Client: A glutamate sits on a helix of the ribosomal-processing cysteine protease Prp from Lactobacillaceae, a charged residue beside a stretch of leucines, isoleucine and valine. That surface is the site for my nanobody.

The target sequence is: MIQANFYRDEQGYISHFRITGHADSGVYGHDIVCAAVSATAIGTVNSLQTLAGLKPKIAADQQNGGLLDVNINLDTNNDKRLISQVLLENLYGTLKSIETNYGDYISLNNDSQQEKIRG

The starting binder is: QVQLVESGGGSVQAGGSLRLSCAASGSTSSVTMFGWFRQAPGKEREGVAALAPSSGRKYYADSVKGRFTVSLDNAKNTVYLQMNSLKPEDTALYYCAAFRVRFGFGPTPSLKIYWGQGTQVTVSA

Predicted starting complex, target first:
């Protein structure tokens, strides 16, 4: 099962995401979900550089095929920070849509530091 | 295509409140983020507040935190900006924006930004 975790800083900005996990599988649905998640996540990392002008800190484990860990330094101007959040919210929303349709293959987790209750 | 029409601007005394509306139409289901921006005379346009429909997360500039609230009515496809405790420095032309991220066949997605016409907010001392 793929795990996708998003982490927010004290101001509520997404500053870190981590995508882990798949088993070796001949299962049709699993391989399709892995491909969609990987393409979307890699495209997002590239766009943080090309569209937001940021230099994310990336750790990846290609040998196990199961880790992408991305940290974003948001100490930057307001415009770059906003664009970064558009891109990261797009990643979150795309993965949420995949989870809705393929929940057996992916689990999407919100920021574990704070769960907001609306009143 | 996304079309945005702002309304609710006007004149108010300092300490007052206004509610801006942004009616969105067209391909709104693909909008990644709605934002409110403002531009005062002689200044660059600046982001004020934003809302991501998928996560429900809201973002605010430091200068408006605690005073402004952004919200979305999905049934009406309308984004609101509730502005409380208004100050003369909040005087500006306020714009609604819709952000779409598109994945094409290239390695990097593209960003499209749709703008409304703007609505004037004037806060007198």
């Amino acid at each position: 099962m793929i795990q996708a975790n998003f982490y927010r800083d004290e101001q509520g900005y997404i500053s870190h995401f981590r995508i882990t996990g798949h088993a070796d599988s001949g299962v049709y649905g699993h391989d399709i979900v892995c491909a969609a998640v990987s393409a979307t996540a890699i495209g997002t990392v590239n766009s943080l550089q090309t569209l937001a002008g940021l230099k994310p800190k990336i750790a990846a484990d290609q040998q196990n095929g199961g880790l992408l860990d991305v940290n974003i330094n948001l100490d930057t101007n307001n415009d770059k920070r906003l664009i970064s959040q558009v891109l990261l919210e797009n990643l979150y929303g795309t993965l949420k849509s995949i989870e809705t349709n393929y929940g057996d293959y992916i689990s999407l987790n919100n920021d574990s530091q704070q769960e907001k209750i609306r009143g | 295509q996304v079309q945005l029409v702002e309304s609710g601007g006007g004149s108010v005394q300092a300490g007052g409140s206004l509610r801006l509306s942004c009616a969105a139409s067209g391909s709104t289901s693909s909008v990644t983020m709605f934002g409110w921006f403002r531009q005062a005379p002689g200044k660059e346009r600046e982001g004020v507040a934003a809302l991501a429909p998928s996560s429900g997360r809201k973002y605010y500039a430091d200068s408006v935190k605690g005073r402004f609230t952004v919200s979305l009515d999905n049934a009406k496809n309308t984004v609101y900006l509730q502005m409380n405790s208004l100050k003369p420095e909040d005087t500006a032309l306020y714009y609604c924006a819709a952000f779409r991220v598109r994945f094409g066949f290239g390695p990097t997605p593209s960003l499209k930004i749709y703008w409304g016409q703007g609505t004037q907010v004037t806060v007198s001392a």

How do the two meet?

Consultant: Every structure and binding effect here is a computed estimate, with no experiment behind it. Numbering is sequential along each chain, not by an antibody scheme. Your glutamate is target Glu89, surrounded by binder Thr32 and Met33 from CDR1 and Ala52, Ser55 and Tyr59 from CDR2. The binder's CDR3 covers target Gly43, Ile83, Val86 and Leu87, while its framework Phe37 rests on target Leu82.

Client: Evaluate the effect of p.Ser54Ala, in CDR2, on the binder's affinity.

Consultant: Predicted affinity increases. Binder residue 54 hydrogen-bonds to target Lys96 through its backbone, so alanine keeps that bond without the serine hydroxyl. Elsewhere, binder Phe99 gains a contact with target Leu82. That packing may help, though nothing at position 54 itself explains the gain. This mutant becomes the incumbent, the best design so far and the base for further edits.

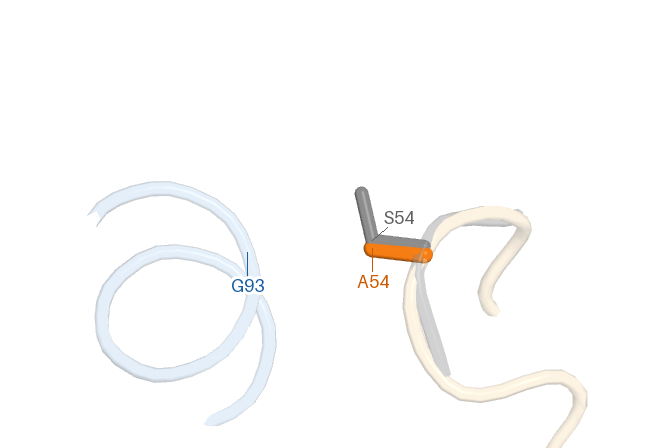
The p.Ser54Ala edit is shown with target Gly93, the old side chain in gray, the new one in orange and the target in blue. These views use one predicted model apiece and draw its polar contacts as dashes; some don't hold up in repeat predictions, and the text doesn't count them.

Client: Does p.Ser55His, next door, make a better or a worse binder?

Consultant: A far worse one, by prediction. Binder Ser55 hydrogen-bonds to target Glu89 and lies against target Tyr92. With histidine, no reliable bound arrangement emerges, so there are no new contacts to read. The ring is plausibly too large for a place that suits a small hydroxyl. The incumbent stays.

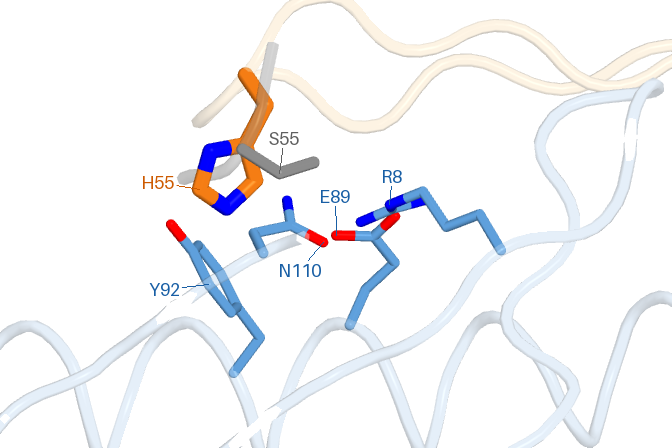
The p.Ser55His edit is shown with target Arg8, Glu89, Tyr92 and Asn110.

Client: Do p.Phe103Leu and p.Thr108Asn, together in CDR3, damage the interface?

Consultant: No, they are predicted to benefit binding. In the incumbent, binder Phe103 touches target Thr40 and Gly43, whereas leucine touches Gly43 and Thr44. Binder residue 108 has no stable target contact before or after. The smaller hydrophobic side chain may sit more comfortably on this helix, but neither edit can be credited alone. Both are carried forward.

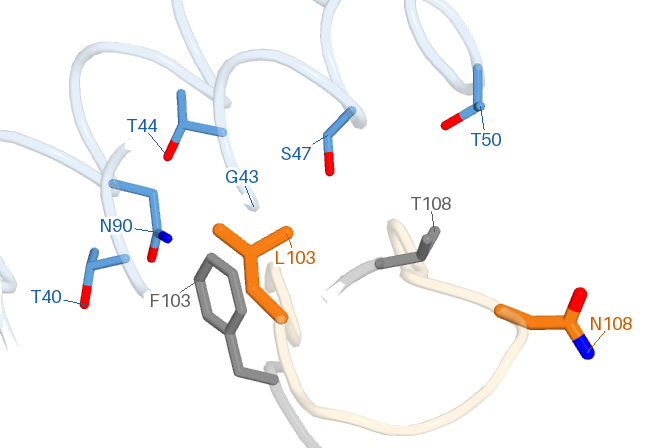
The p.Phe103Leu and p.Thr108Asn edits are shown with target Thr40, Gly43, Thr44, Ser47, Thr50 and Asn90.

Client: What's the binding outcome of p.Ala52Phe in CDR2?

Consultant: A large predicted reduction. Binder Ala52 rests against target Glu89, and phenylalanine extends to Gln85 and Val86 too. However, binder Met33 loses target Gln85 and Glu89, shifting toward Leu82, and binder Thr32 also loses Glu89. New contacts from binder Val101 to target Val86 and binder Phe105 to target Ala39 do not compensate. The ring seems to crowd CDR1 out of place, so Ala52 stays.

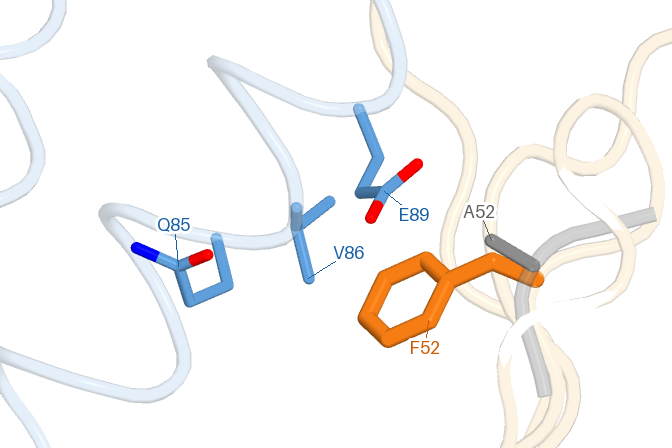
The p.Ala52Phe edit is shown with target Gln85, Val86 and Glu89.

Client: Evaluate the effect on affinity of p.Thr32Tyr in CDR1.

Consultant: Predicted affinity drops sharply. Binder Thr32 nestles against target Val86, Glu89 and Asn90 and hydrogen-bonds to Asn90. The tyrosine mutant cannot be placed on the target with confidence. I infer that a long aromatic side chain does not fit this close to the helix. The incumbent is unchanged.

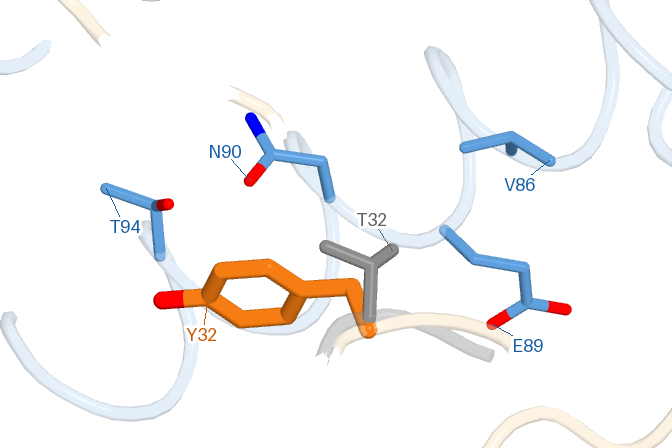
The p.Thr32Tyr edit is shown with target Val86, Glu89, Asn90 and Thr94.

Client: Is the binder better or worse with p.Met33Lys in CDR1 plus p.Pro109Trp in CDR3?

Consultant: It is predicted to be much worse. In the incumbent, binder Met33 lies across target Gln85, Val86 and Glu89, and binder Pro109 touches target Leu51. The mutant has no dependable modeled complex. Burying a lysine charge could be costly even near a glutamate, and tryptophan could clash or reshape the loop, but their effects cannot be separated. Neither is kept.

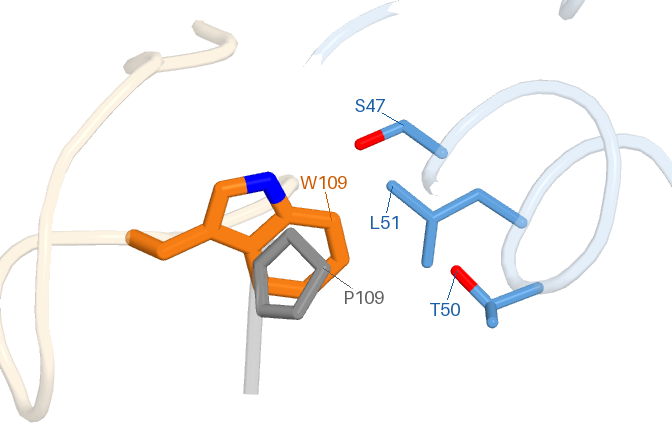
The p.Pro109Trp edit is laid onto the earlier design's pose, with target Ser47, Thr50 and Leu51.

Client: Does p.Ser55Ala damage the interface?

Consultant: Yes, binding is expected to suffer. Alanine still touches target Tyr92 but lacks the hydroxyl that bonds to target Glu89. Binder Tyr59 also loses its hydrogen bond to target Arg8. Binder Arg57 gains packing and a salt bridge with Glu89, apparently an inadequate substitute. Since alanine adds no bulk, this suggests the hydroxyl itself matters. Ser55 stays.

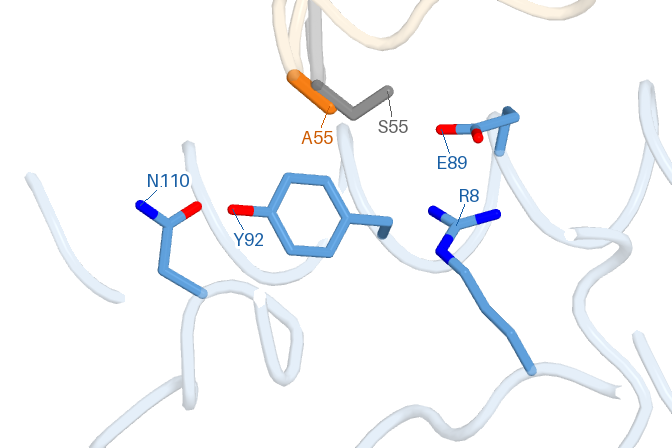
The p.Ser55Ala edit is shown with target Arg8, Glu89, Tyr92 and Asn110.

Client: What's the binding outcome of p.Val101Asn with p.Leu111His, both in CDR3?

Consultant: A steep reduction in predicted binding. Binder Val101 sits against target Leu87 and Asn90, and binder Leu111 against target Ile83. With both replaced, no convincing binding mode remains. Polar groups probably give up water here without finding good partners on the greasy surface, though either edit could account for most of the loss. The incumbent stands.

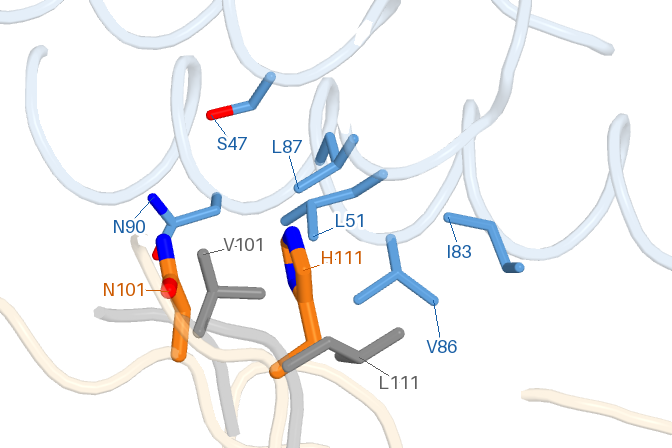
The p.Val101Asn and p.Leu111His edits are laid onto the earlier design's pose, with target Ser47, Leu51, Ile83, Val86, Leu87 and Asn90.

Client: Evaluate the effect of p.Thr32Asn on affinity.

Consultant: Computed affinity decreases. Asparagine keeps the contact and hydrogen bond with target Asn90 but gives up threonine's packing against target Val86 and Glu89. Binder Tyr59 also stops packing against Glu89. The hydrogen bond alone appears insufficient, and threonine's compact branch, with its methyl group, probably fills the space better. Thr32 stays.

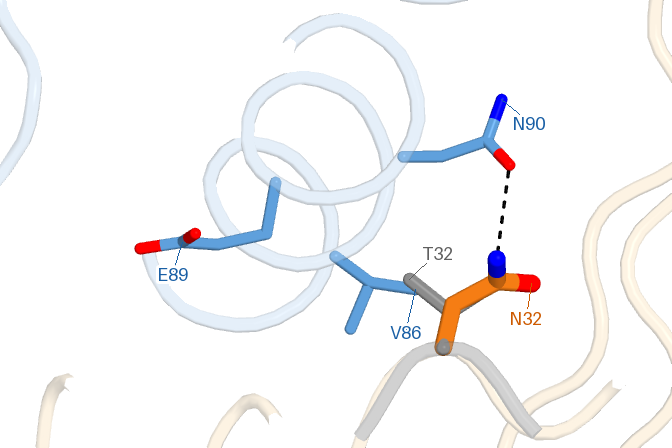
The p.Thr32Asn edit is shown with target Val86, Glu89 and Asn90.

Client: Does p.Arg57Thr in CDR2 turn this into a better or a worse binder?

Consultant: A better binder, as modeled. Binder Arg57 lies against target Arg8, putting two positive charges close together. Threonine keeps the contact, hydrogen-bonds to Arg8 and also touches target Gly12. Exchanging repulsion for a neutral hydrogen-bonding partner is the likely benefit. This mutant becomes the incumbent.

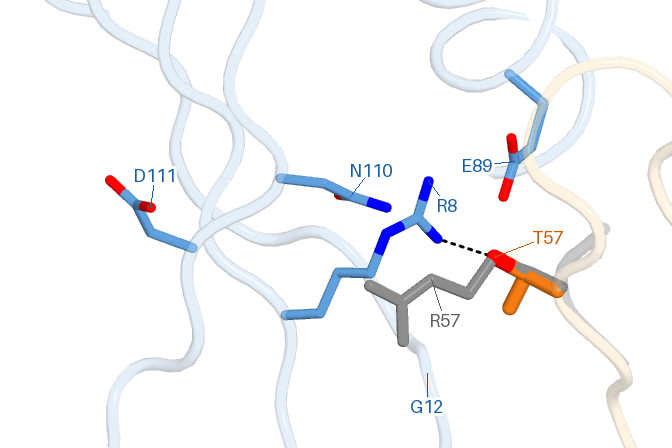
The p.Arg57Thr edit is shown with target Arg8, Gly12, Glu89, Asn110 and Asp111.

Client: Does combining p.Thr32Val with p.Ser110Ile in CDR3 harm the interface?

Consultant: No, predicted binding holds about level. Valine has threonine's shape and keeps the packing against target Val86, Glu89 and Asn90, without the hydrogen bond. Binder Ser110 only grazes target Leu51, and isoleucine there makes no lasting contact. Set beside the asparagine mutant, this suggests shape matters more than hydrogen bonding at binder position 32, although the paired edits could offset each other. Neither is adopted.

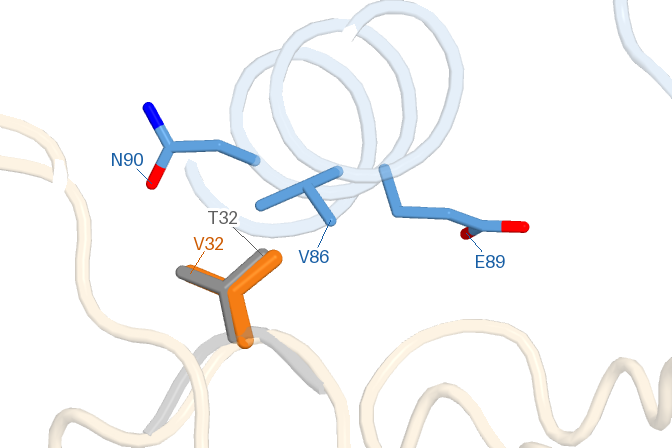
The p.Thr32Val edit is shown with target Val86, Glu89 and Asn90.

Client: What's the binding outcome of p.Arg100Ile in CDR3?

Consultant: No meaningful shift is predicted. Although its binder neighbors Phe99 and Val101 both touch the target, residue 100 makes no consistent contact as arginine or isoleucine. That probably explains why removing a charge matters so little. The incumbent keeps Arg100.

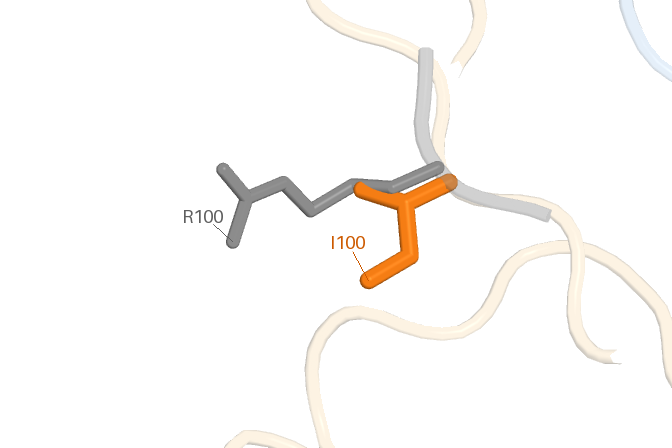
The p.Arg100Ile edit is shown, with no target residue near enough to draw.

Client: Evaluate the effect of p.Pro109Glu on affinity.

Consultant: There is no discernible effect on predicted affinity. Glutamate retains proline's contact with target Leu51 and adds hydrogen bonds to target Asn46 and Thr50. The backbone of binder Gly104 also bonds to Asn46, while binder Leu103 and Leu111 reach target Thr40 and Val86, respectively. These gains leave the flat result unexplained, though stripping water from a carboxylate may cancel them. Pro109 stays.

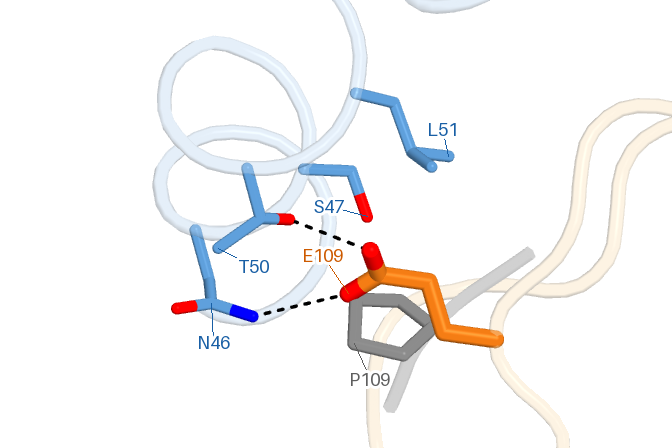
The p.Pro109Glu edit is shown with target Asn46, Ser47, Thr50 and Leu51.

Client: Does p.Ala52Asn give a better or a worse binder?

Consultant: A far worse binder in the predictions. Asparagine hydrogen-bonds to target Glu89, which alanine simply rests against. But binder Ser55 loses both its bond to Glu89 and its contact with target Tyr92, and binder Ala54 loses its backbone bond to target Lys96. New contacts from binder Gly47, Ala50 and Lys65 to target Asp79, Leu82 and Gln11, respectively, suggest the nanobody shifts. As with phenylalanine, a larger residue seems to displace its neighbors. The edit is dropped.

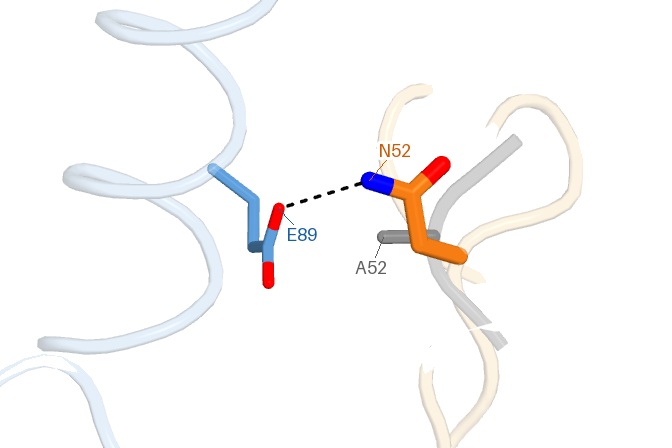
The p.Ala52Asn edit is shown with target Glu89.

Client: Does p.Ser55Leu damage the interface?

Consultant: Yes, modeled binding suffers badly. Leucine touches target Tyr92 but cannot make serine's hydrogen bond to target Glu89, which bonds to binder Thr57 instead. Binder Ala54 loses its backbone bond to target Lys96, and binder Leu103 leaves target Gly43. Both leucine and histidine fare worse than alanine, so bulk probably adds a penalty beyond losing the hydroxyl. The incumbent remains.

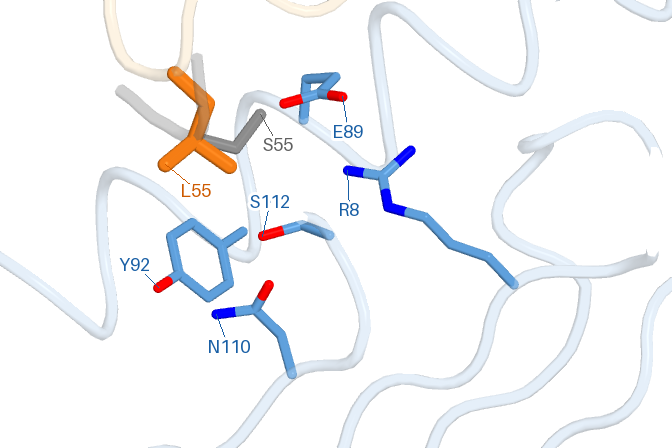
The p.Ser55Leu edit is shown with target Arg8, Glu89, Tyr92, Asn110 and Ser112.

Client: Which design is best overall?

Consultant: The incumbent carrying p.Ser54Ala, p.Arg57Thr, p.Phe103Leu and p.Thr108Asn. It is predicted to be far better than the start, with a confidently modeled interface.

Its sequence is: QVQLVESGGGSVQAGGSLRLSCAASGSTSSVTMFGWFRQAPGKEREGVAALAPASGTKYYADSVKGRFTVSLDNAKNTVYLQMNSLKPEDTALYYCAAFRVRLGFGPNPSLKIYWGQGTQVTVSA

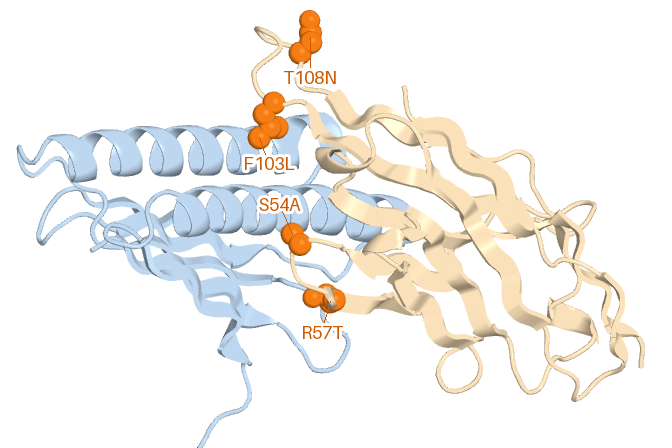
The whole final complex is shown with the target in pale blue, the binder in pale orange and the side chains that differ from the start as orange spheres.

Client: What does this target want from a binder?

Consultant: The predictions favor a close fit around target Glu89. On the binder, that means a tiny alanine at 52, a small hydroxyl at 55 and a compact branched residue at 32, threonine or possibly valine. Binder Met33 adds packing, and binder Tyr59 bonds to target Glu89 and Arg8, though no mutant isolates either. Facing Arg8, neutral threonine is favored over arginine at binder position 57, while alanine serves at 54, where the backbone does the bonding.

They also favor hydrophobic cover for target Leu82, Ile83, Val86 and Leu87, supplied by binder Phe37, Phe99, Val101 and Leu111, with binder Leu103 over target Gly43. Binder positions 100 and 109 tolerate isoleucine and glutamate, respectively, without gain. The predictions argue against bulk at binder positions 32, 52 and 55, against making 101 and 111 polar together, and against any new contact that costs the existing ones around target Glu89.